# Side-chain replacements in a minibinder against a Uma2 family endonuclease

## The starting design

The starting design is a 63-residue minibinder that lays a strand and a helix against its target, a Uma2 family endonuclease from Cytophagales.

Target sequence: MRLAINIPQIDVFSDDELYSFCRANPELRIERNEKGQIIIMPPTGIETSFRNSDLLTEINLWNRKTRLGRVSDSNGGYTLPDSSMRAPDVAWISNEQLALLPLSDLKRFAHVCPDFIVELMSESDELSDLKDKMVKWIENGIRLGWLIDPRKRQTYVYRAGSGIDYEVVSFDEKLSGDDVLPGLELKLSDIF

Starting binder: NDDGDYVVTVLITNDPKTGYVTLITAVRDLDGGPVKDKTDEELTEIKLEAMNEAVEVAKELLA

Here is the predicted structure of the unmutated complex.
């Protein structure tokens, strides 16, 4: 069966329109992909929320000692170079990048790609889709990314320049912040 | 049922594997061209109203 749908040129939201839309729908998890399409994601269960809270705590403990940047939670939206807007589960942005942002950006979805992000899989997520998302993060300029799969108890580590390639780290092995978050080490079996 | 010379289209898709909902919108005149008798602010309001109404459908799909 063939179905041809002729959709005329879509009207993408401007950054201000997207922000207004998100504010009008504060209970929804909303992103914009690189094609300008608005994506609404299903809610996550409490177990995912527990894991995200534990992870934020560990990253913030490191950041409070080093004071090298700022950590954002899943509510922090980033307008990326490909024009997408993404709200990763955890992000970290260096003081060097923060210093370059206009003050107005701090009150909206910031026009910056973080140095580091984490995507934490929930039960509704598909691994292949999240791997594709991680490649988009790399293409937009992150230096280090973790895709955490609690069902398989392993993490897919993406590094600047890797393209589609990743390293697999078991929850029983140490994740490293590399030179991006220097001195950060985390063994997820200790907290999950 | 519009009170002006335009059509608002919203396409809503749902991925059954992930539950993700995608929204797309277009505002055009009755001939399919750009709407010319409205300011940018008016077009923004029309687009946002339509997308917010589409959100009610998205919430049902996400439930």
């Amino acid at each position: 069966m063939r179905l041809a749908i002729n959709i005329p040129q879509i009207d993408v939201f401007s950054d201000d329109e997207l922000y207004s839309f998100c504010r009008a729908n504060p209970e929804l998890r909303i992103e914009r992909n690189e094609k300008g399409q608005i994506i609404i994601m299903p809610p996550t269960g409490i177990e995912t929320s527990f894991r995200n809270s534990d992870l934020l705590t560990e990253i913030n403990l490191w950041n409070r000692k080093t004071r090298l940047g700022r950590v954002s939670d899943s509510n922090g939206g980033y307008t990326l170079p490909d024009s997408s807007m993404r709200a990763p589960d955890v992000a970290w942005i260096s003081n060097e990048q923060l210093a370059l942002l206009p003050l107005s950006d701090l009150k909206r979805f910031a026009h910056v790609c973080p140095d580091f992000i984490v995507e934490l899989m929930s039960e509704s997520d598909e691994l292949s889709d999240l791997k594709d998302k991680m490649v988009k993060w790399i293409e937009n300029g992150i230096r280090l990314g973790w895709l955490i799969d609690p069902r398989k108890r392993q993490t897919y580590v993406y590094r600047a320049g890797s393209g589609i390639d990743y390293e697999v780290v078991s929850f029983d092995e140490k994740l490293s912040g590399d030179d991006v978050l220097p001195g950060l080490e985390l063994k997820l079996s200790d907290i999950f | 049922n519009d009170d002006g010379d335009y059509v608002v289209t919203v396409l809503i898709t749902n991925d059954p594997k992930t539950g993700y909902v995608t929204l797309i919108t277009a505002v055009r005149d009755l001939d399919g061209g750009p709407v010319k008798d409205k300011t940018d602010e008016e077009l923004t309001e029309i687009k946002l109203e339509a997308m917010n109404e589409a959100v009610e459908v998205a919430k049902e799909l996400l439930a």

All structures and effects described here come from a structural model, so they are plausible predictions that no experiment has checked.

The binder's second strand pairs with the target backbone: its Val21, Leu23 and Thr25 hydrogen-bond to target Ile40, Ile38 and Asp11, respectively. On the binder's helix, Leu48, Met51, Val55 and Leu62 cover a hydrophobic surface that includes target Phe13, Phe21, Leu28 and Ile40. Binder Arg28, Lys47 and Lys59 add salt bridges to target Asp11, Glu17 and Glu27.

Each round modifies the incumbent, the best design so far. Replacements always refer to the binder.

## Round 1: p.Val21Phe

The strand replacement p.Val21Phe is predicted to weaken binding. Valine pairs through its backbone with target Ile40, whereas the phenylalanine variant cannot be placed reliably. The larger ring may disturb that pairing. The starting design remains the incumbent.

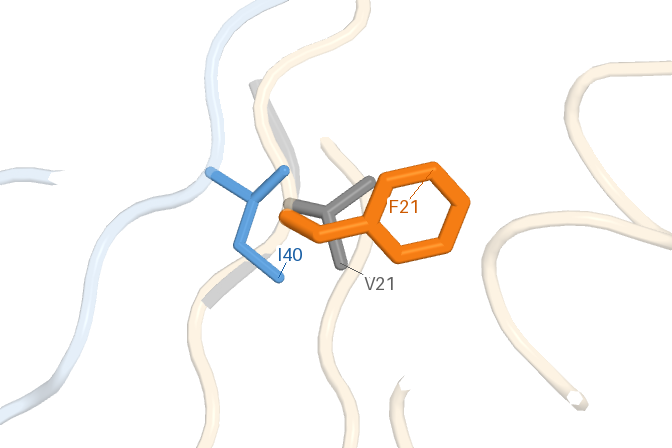
The p.Val21Phe site beside target Ile40, with the old side chain in gray, the new one in orange and the target in blue. Here and below, any dashes link polar atoms that lie close in one sampled model; a bond that most other predictions lack is treated as absent in the text.

## Round 2: p.Lys47Arg

With p.Lys47Arg in the helix, the modelled interface is about as good as before. Arginine keeps lysine's salt bridge to target Glu17 and adds one to Asp11. However, binder Leu48 and Asn52 lose contact with target Phe21, and Asn52 loses its hydrogen bond to target Asn25. Gains and losses may cancel, and lysine stays.

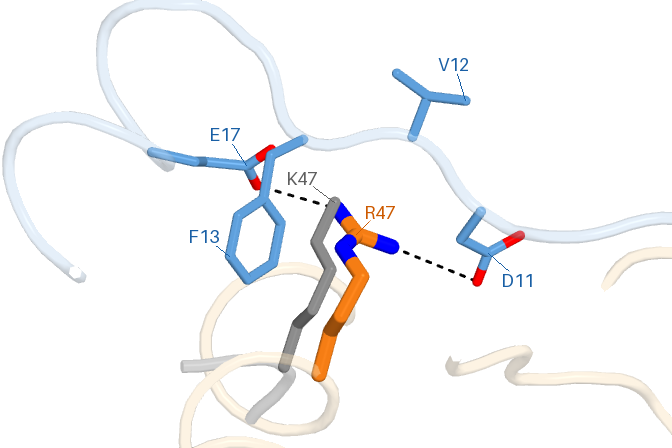
The p.Lys47Arg site with target Asp11, Val12, Phe13 and Glu17.

## Round 3: p.Asn14Gln

The modelled interface improves with p.Asn14Gln, in the first strand. Neither amide side chain touches the target consistently, so the contacts do not explain the gain. This variant becomes the incumbent.

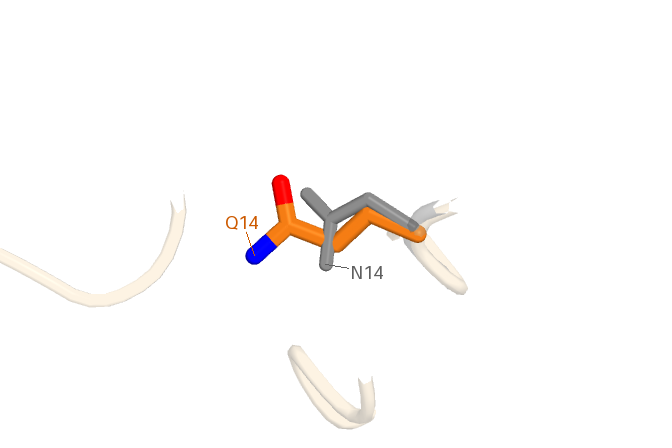
The p.Asn14Gln site, with no target residue near enough to show.

## Round 4: p.Lys47Arg

Repeated on the Gln14 binder, p.Lys47Arg leaves predicted binding essentially unchanged. Arginine retains the bridge to target Glu17 and rests against Asp11, while the helix gives up contacts with target Phe21, Asn25 and Leu28. The replacement is not kept.

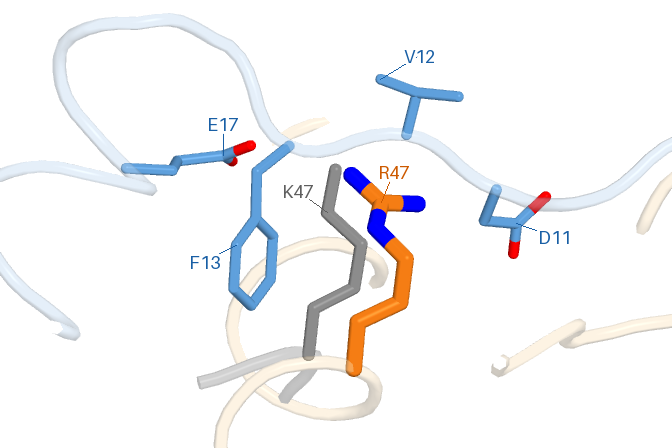
Target Asp11, Val12, Phe13 and Glu17 around p.Lys47Arg.

## Round 5: p.Leu23Tyr

Under p.Leu23Tyr, the modelled interface deteriorates sharply. Leucine sits within the paired strand, bonding to the backbone of target Ile38 and leaning on Ile40. With tyrosine, the model finds no dependable arrangement, perhaps because a rigid aromatic ring fits poorly here. Leucine is retained.

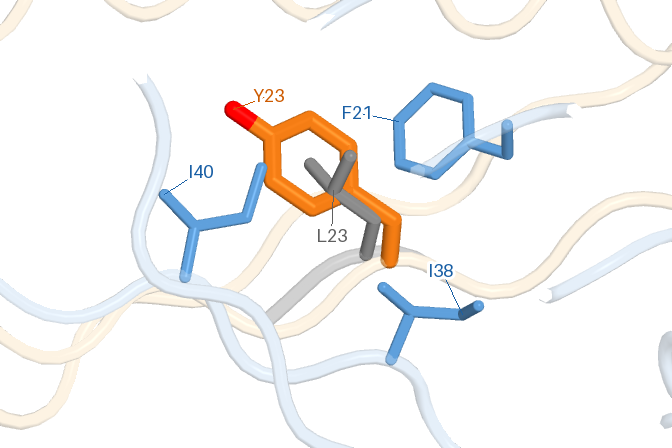
The p.Leu23Tyr site with target Phe21, Ile38 and Ile40.

## Round 6: p.Leu62Arg

Near the end of the helix, p.Leu62Arg is predicted to weaken binding. Leucine covers target Ile40 and Pro42, but arginine finds no lasting partner, and binder Lys17 also loses contact with target Glu126. A long, charged side chain seems ill suited to this nonpolar patch. The incumbent stands.

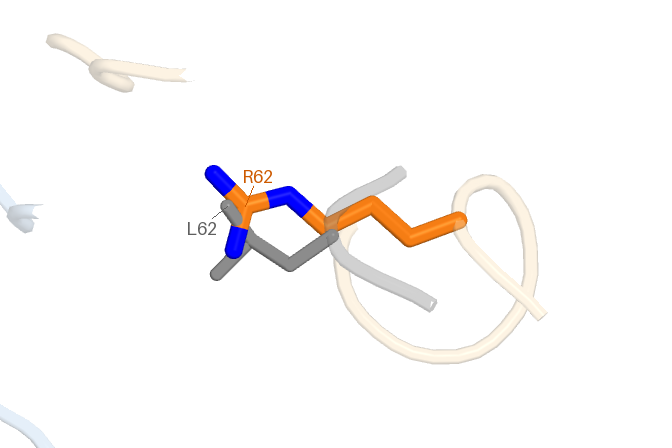
The p.Leu62Arg site, with the old binder superimposed on the new pose and no target residue close enough to draw.

## Round 7: p.Val55Leu

The modelled interface deteriorates with the helix replacement p.Val55Leu. Both side chains touch target Phe21, Asn25 and Leu28, and binder Lys47 even gains contact with target Phe13. The contacts alone do not explain the loss, although leucine may be too large for the space. Valine stays.

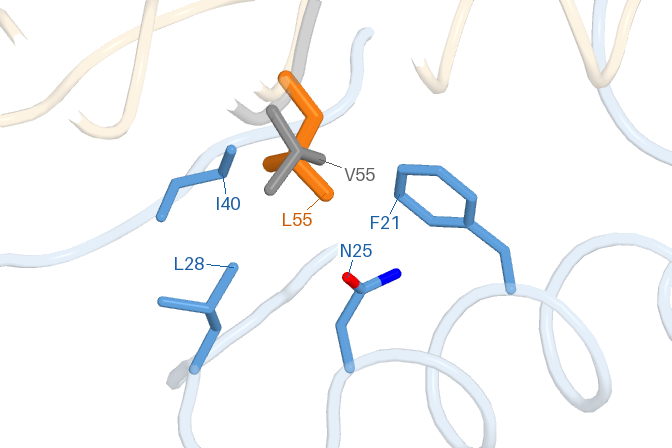
The p.Val55Leu site among target Phe21, Asn25, Leu28 and Ile40.

## Round 8: p.Leu62Val

Shortening the side chain through p.Leu62Val makes little difference to predicted binding. Valine still reaches target Pro42 but no longer Ile40. Elsewhere, binder Lys47 picks up target Val12 and Phe13, while helix contacts to target Asn25 and Leu28 lapse. The incumbent keeps leucine.

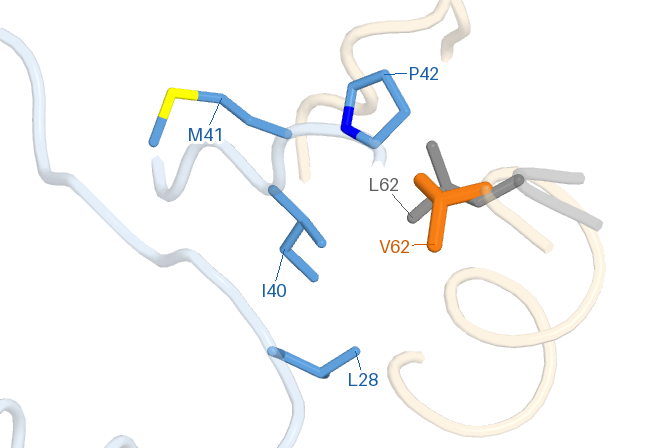
The p.Leu62Val site with target Leu28, Ile40, Met41 and Pro42.

## Round 9: p.Lys47Leu

The modelled interface holds level with p.Lys47Leu. Leucine trades the salt bridge to target Glu17 for packing against Asp11 and Phe13. Binder Leu23 gains packing with target Ile38, and the helix loses some with target Phe21 and Asn25. The bridge therefore appears replaceable, but lysine remains.

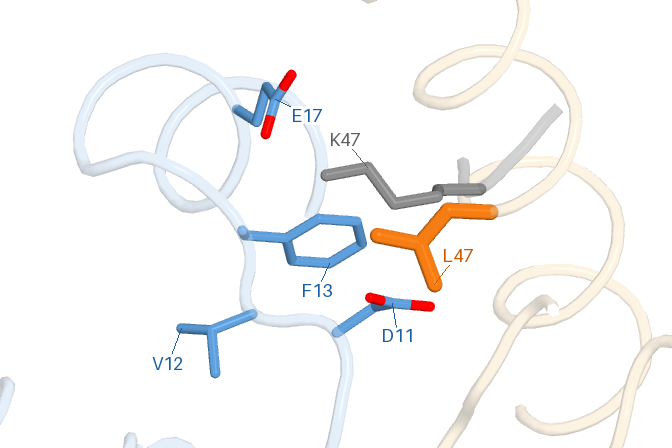
The p.Lys47Leu site beside target Asp11, Val12, Phe13 and Glu17.

## Round 10: p.Thr25Leu

In the second strand, p.Thr25Leu is predicted to strengthen binding. Leucine preserves threonine's backbone hydrogen bond to target Asp11 and adds packing against Asp11 and Phe13. Binder Lys47 also gains a hydrogen bond to the backbone of target Val12. The larger nonpolar side chain probably buries more surface without upsetting the pairing. Leu25 joins Gln14 in the incumbent.

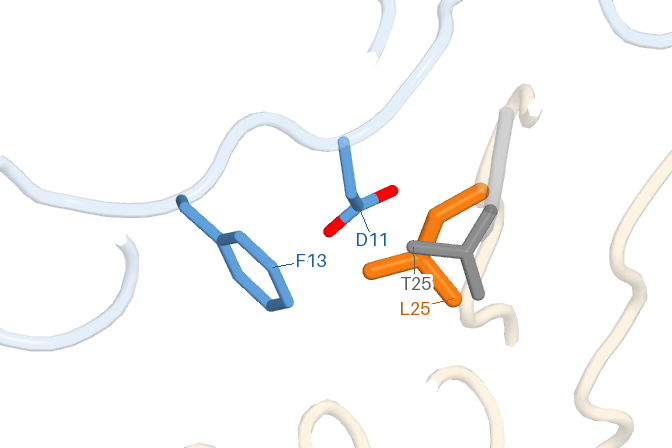
The p.Thr25Leu site with target Asp11 and Phe13.

## Round 11: p.Val55Thr

Predicted binding is much the same after p.Val55Thr. In this incumbent, valine touches target Phe21 and Asn25. Threonine keeps both, reaches target Leu28 and hydrogen-bonds to Asn25. Its valine-like shape may explain why it is tolerated where leucine is not. It is not carried forward.

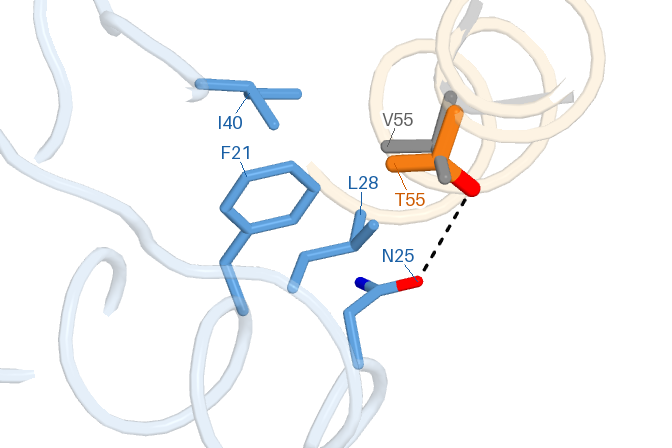
Target Phe21, Asn25, Leu28 and Ile40 around p.Val55Thr.

## Round 12: p.Leu48Arg

The helix replacement p.Leu48Arg has no clear effect on predicted binding. Arginine abandons leucine's contacts with target Phe13 and Phe21, and the binder strand loses packing against target Ile10 and backbone hydrogen bonds to Asp11. The contacts do not reveal why this costs so little. Leucine stays.

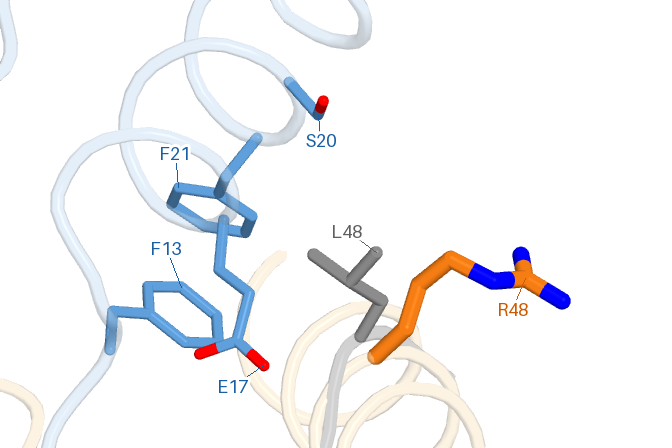
The p.Leu48Arg site with target Phe13, Glu17, Ser20 and Phe21.

## Round 13: p.Asp15Ser

With p.Asp15Ser in the first strand, the modelled interface neither improves nor deteriorates. Aspartate lies near the similarly charged target Asp129, and serine removes that charge without forming a stable contact. Any repulsion is probably mild, and the incumbent is unchanged.

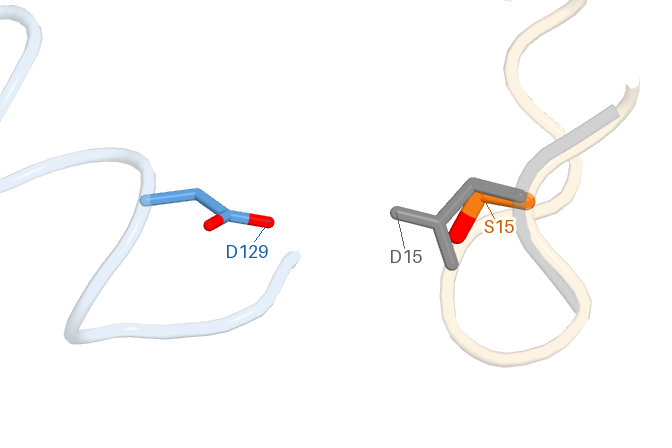
The p.Asp15Ser site near target Asp129.

## Round 14: p.Leu62Gln

Introducing p.Leu62Gln leaves predicted binding about where it is. Glutamine keeps the contact with target Pro42 and exchanges packing against Ile40 for a hydrogen bond to its backbone. A polar residue seems acceptable here if it stays on the surface. The incumbent retains leucine.

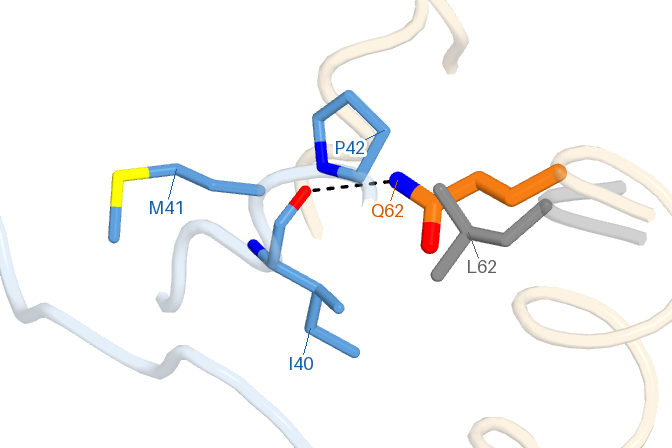
The p.Leu62Gln site with target Ile40, Met41 and Pro42.

## Round 15: p.Leu23Phe

The replacement p.Leu23Phe is predicted to weaken binding greatly. Phenylalanine keeps leucine's backbone bond to target Ile38 and its contact with Ile40, and adds packing against Ile38, while binder Thr22 loses target Ile39. These modest changes hardly explain so large a drop. Together with the tyrosine result, the drop suggests that aromatic bulk is the problem, with or without a hydroxyl. Leucine remains.

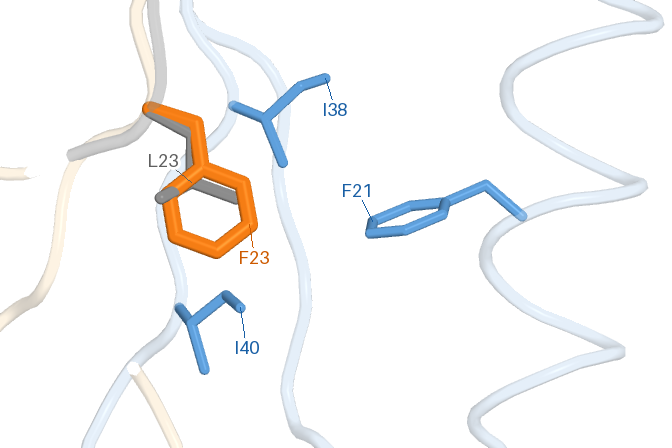
Target Phe21, Ile38 and Ile40 around p.Leu23Phe.

## Round 16: p.Leu48Phe

No appreciable change in predicted binding follows p.Leu48Phe. The ring keeps leucine's contacts with target Phe13 and Phe21 and extends to Glu17 and Ser20. Meanwhile, binder Asn52 loses target Phe21 and Asn25, and binder Val55 also loses Asn25, which may offset the wider coverage. The variant is set aside.

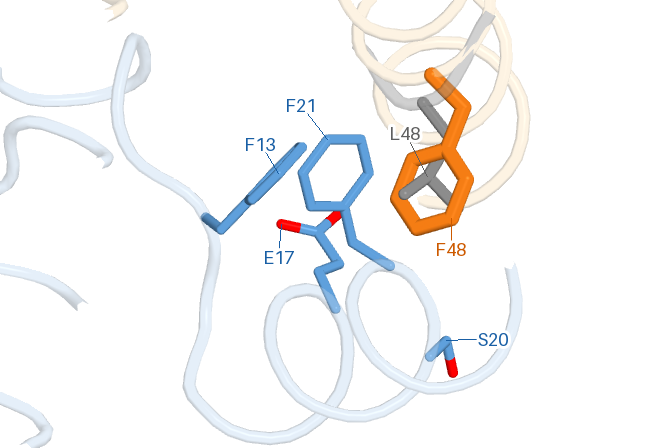
The p.Leu48Phe site among target Phe13, Glu17, Ser20 and Phe21.

## Round 17: p.Val8Thr

With p.Val8Thr in the first strand, the modelled interface improves. Neither residue makes a persistent contact with the target, so the cause is unclear and may lie within the binder's own fold. Threonine is carried forward.

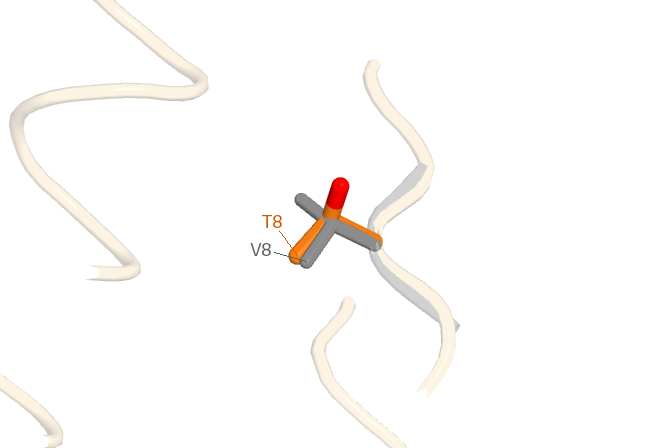
The p.Val8Thr site, with no target residue close enough to show.

## The resulting design: p.Val8Thr, p.Asn14Gln and p.Thr25Leu

The best design overall combines these three replacements. Its interface is modelled with confidence, and it is predicted to bind far better than the start.

Final binder: NDDGDYVTTVLITQDPKTGYVTLILAVRDLDGGPVKDKTDEELTEIKLEAMNEAVEVAKELLA

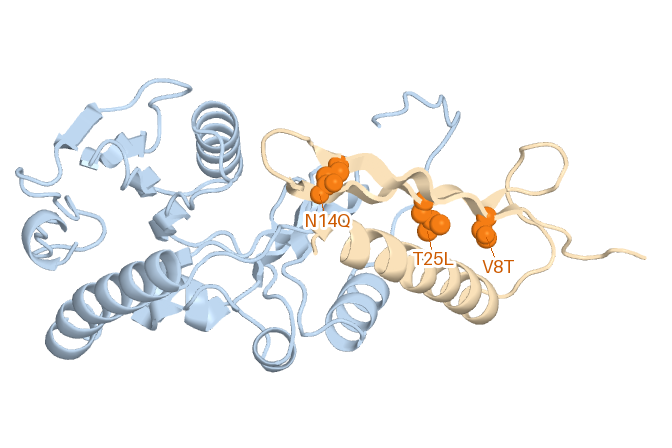
The whole final complex, with the target in pale blue, the binder in pale orange and the side chains that differ from the start as orange spheres.

## What this target wants from a binder

The predictions favor a strand that pairs with target Ile38, Ile40 and Asp11 and carries aliphatic side chains: valine at binder position 21 and leucine at 23 and 25. They disfavor phenylalanine at 21 and, more strongly, either aromatic residue tried at 23.

On the helix, binder Met51, which is never varied, lies against target Phe13, Phe21 and Ile38. The predictions favor a small, branched residue such as valine or threonine at binder position 55, and disfavor leucine there. At 62 they accept leucine, valine or glutamine, all of which reach target Pro42, but argue against arginine. Binder positions 15, 47 and 48 tolerate the alternatives tried, without benefit.

Finally, the predictions favor binder Thr8 and Gln14, although neither holds a contact with the target. Positions outside the interface can therefore matter, while added contacts alone do not guarantee stronger predicted binding.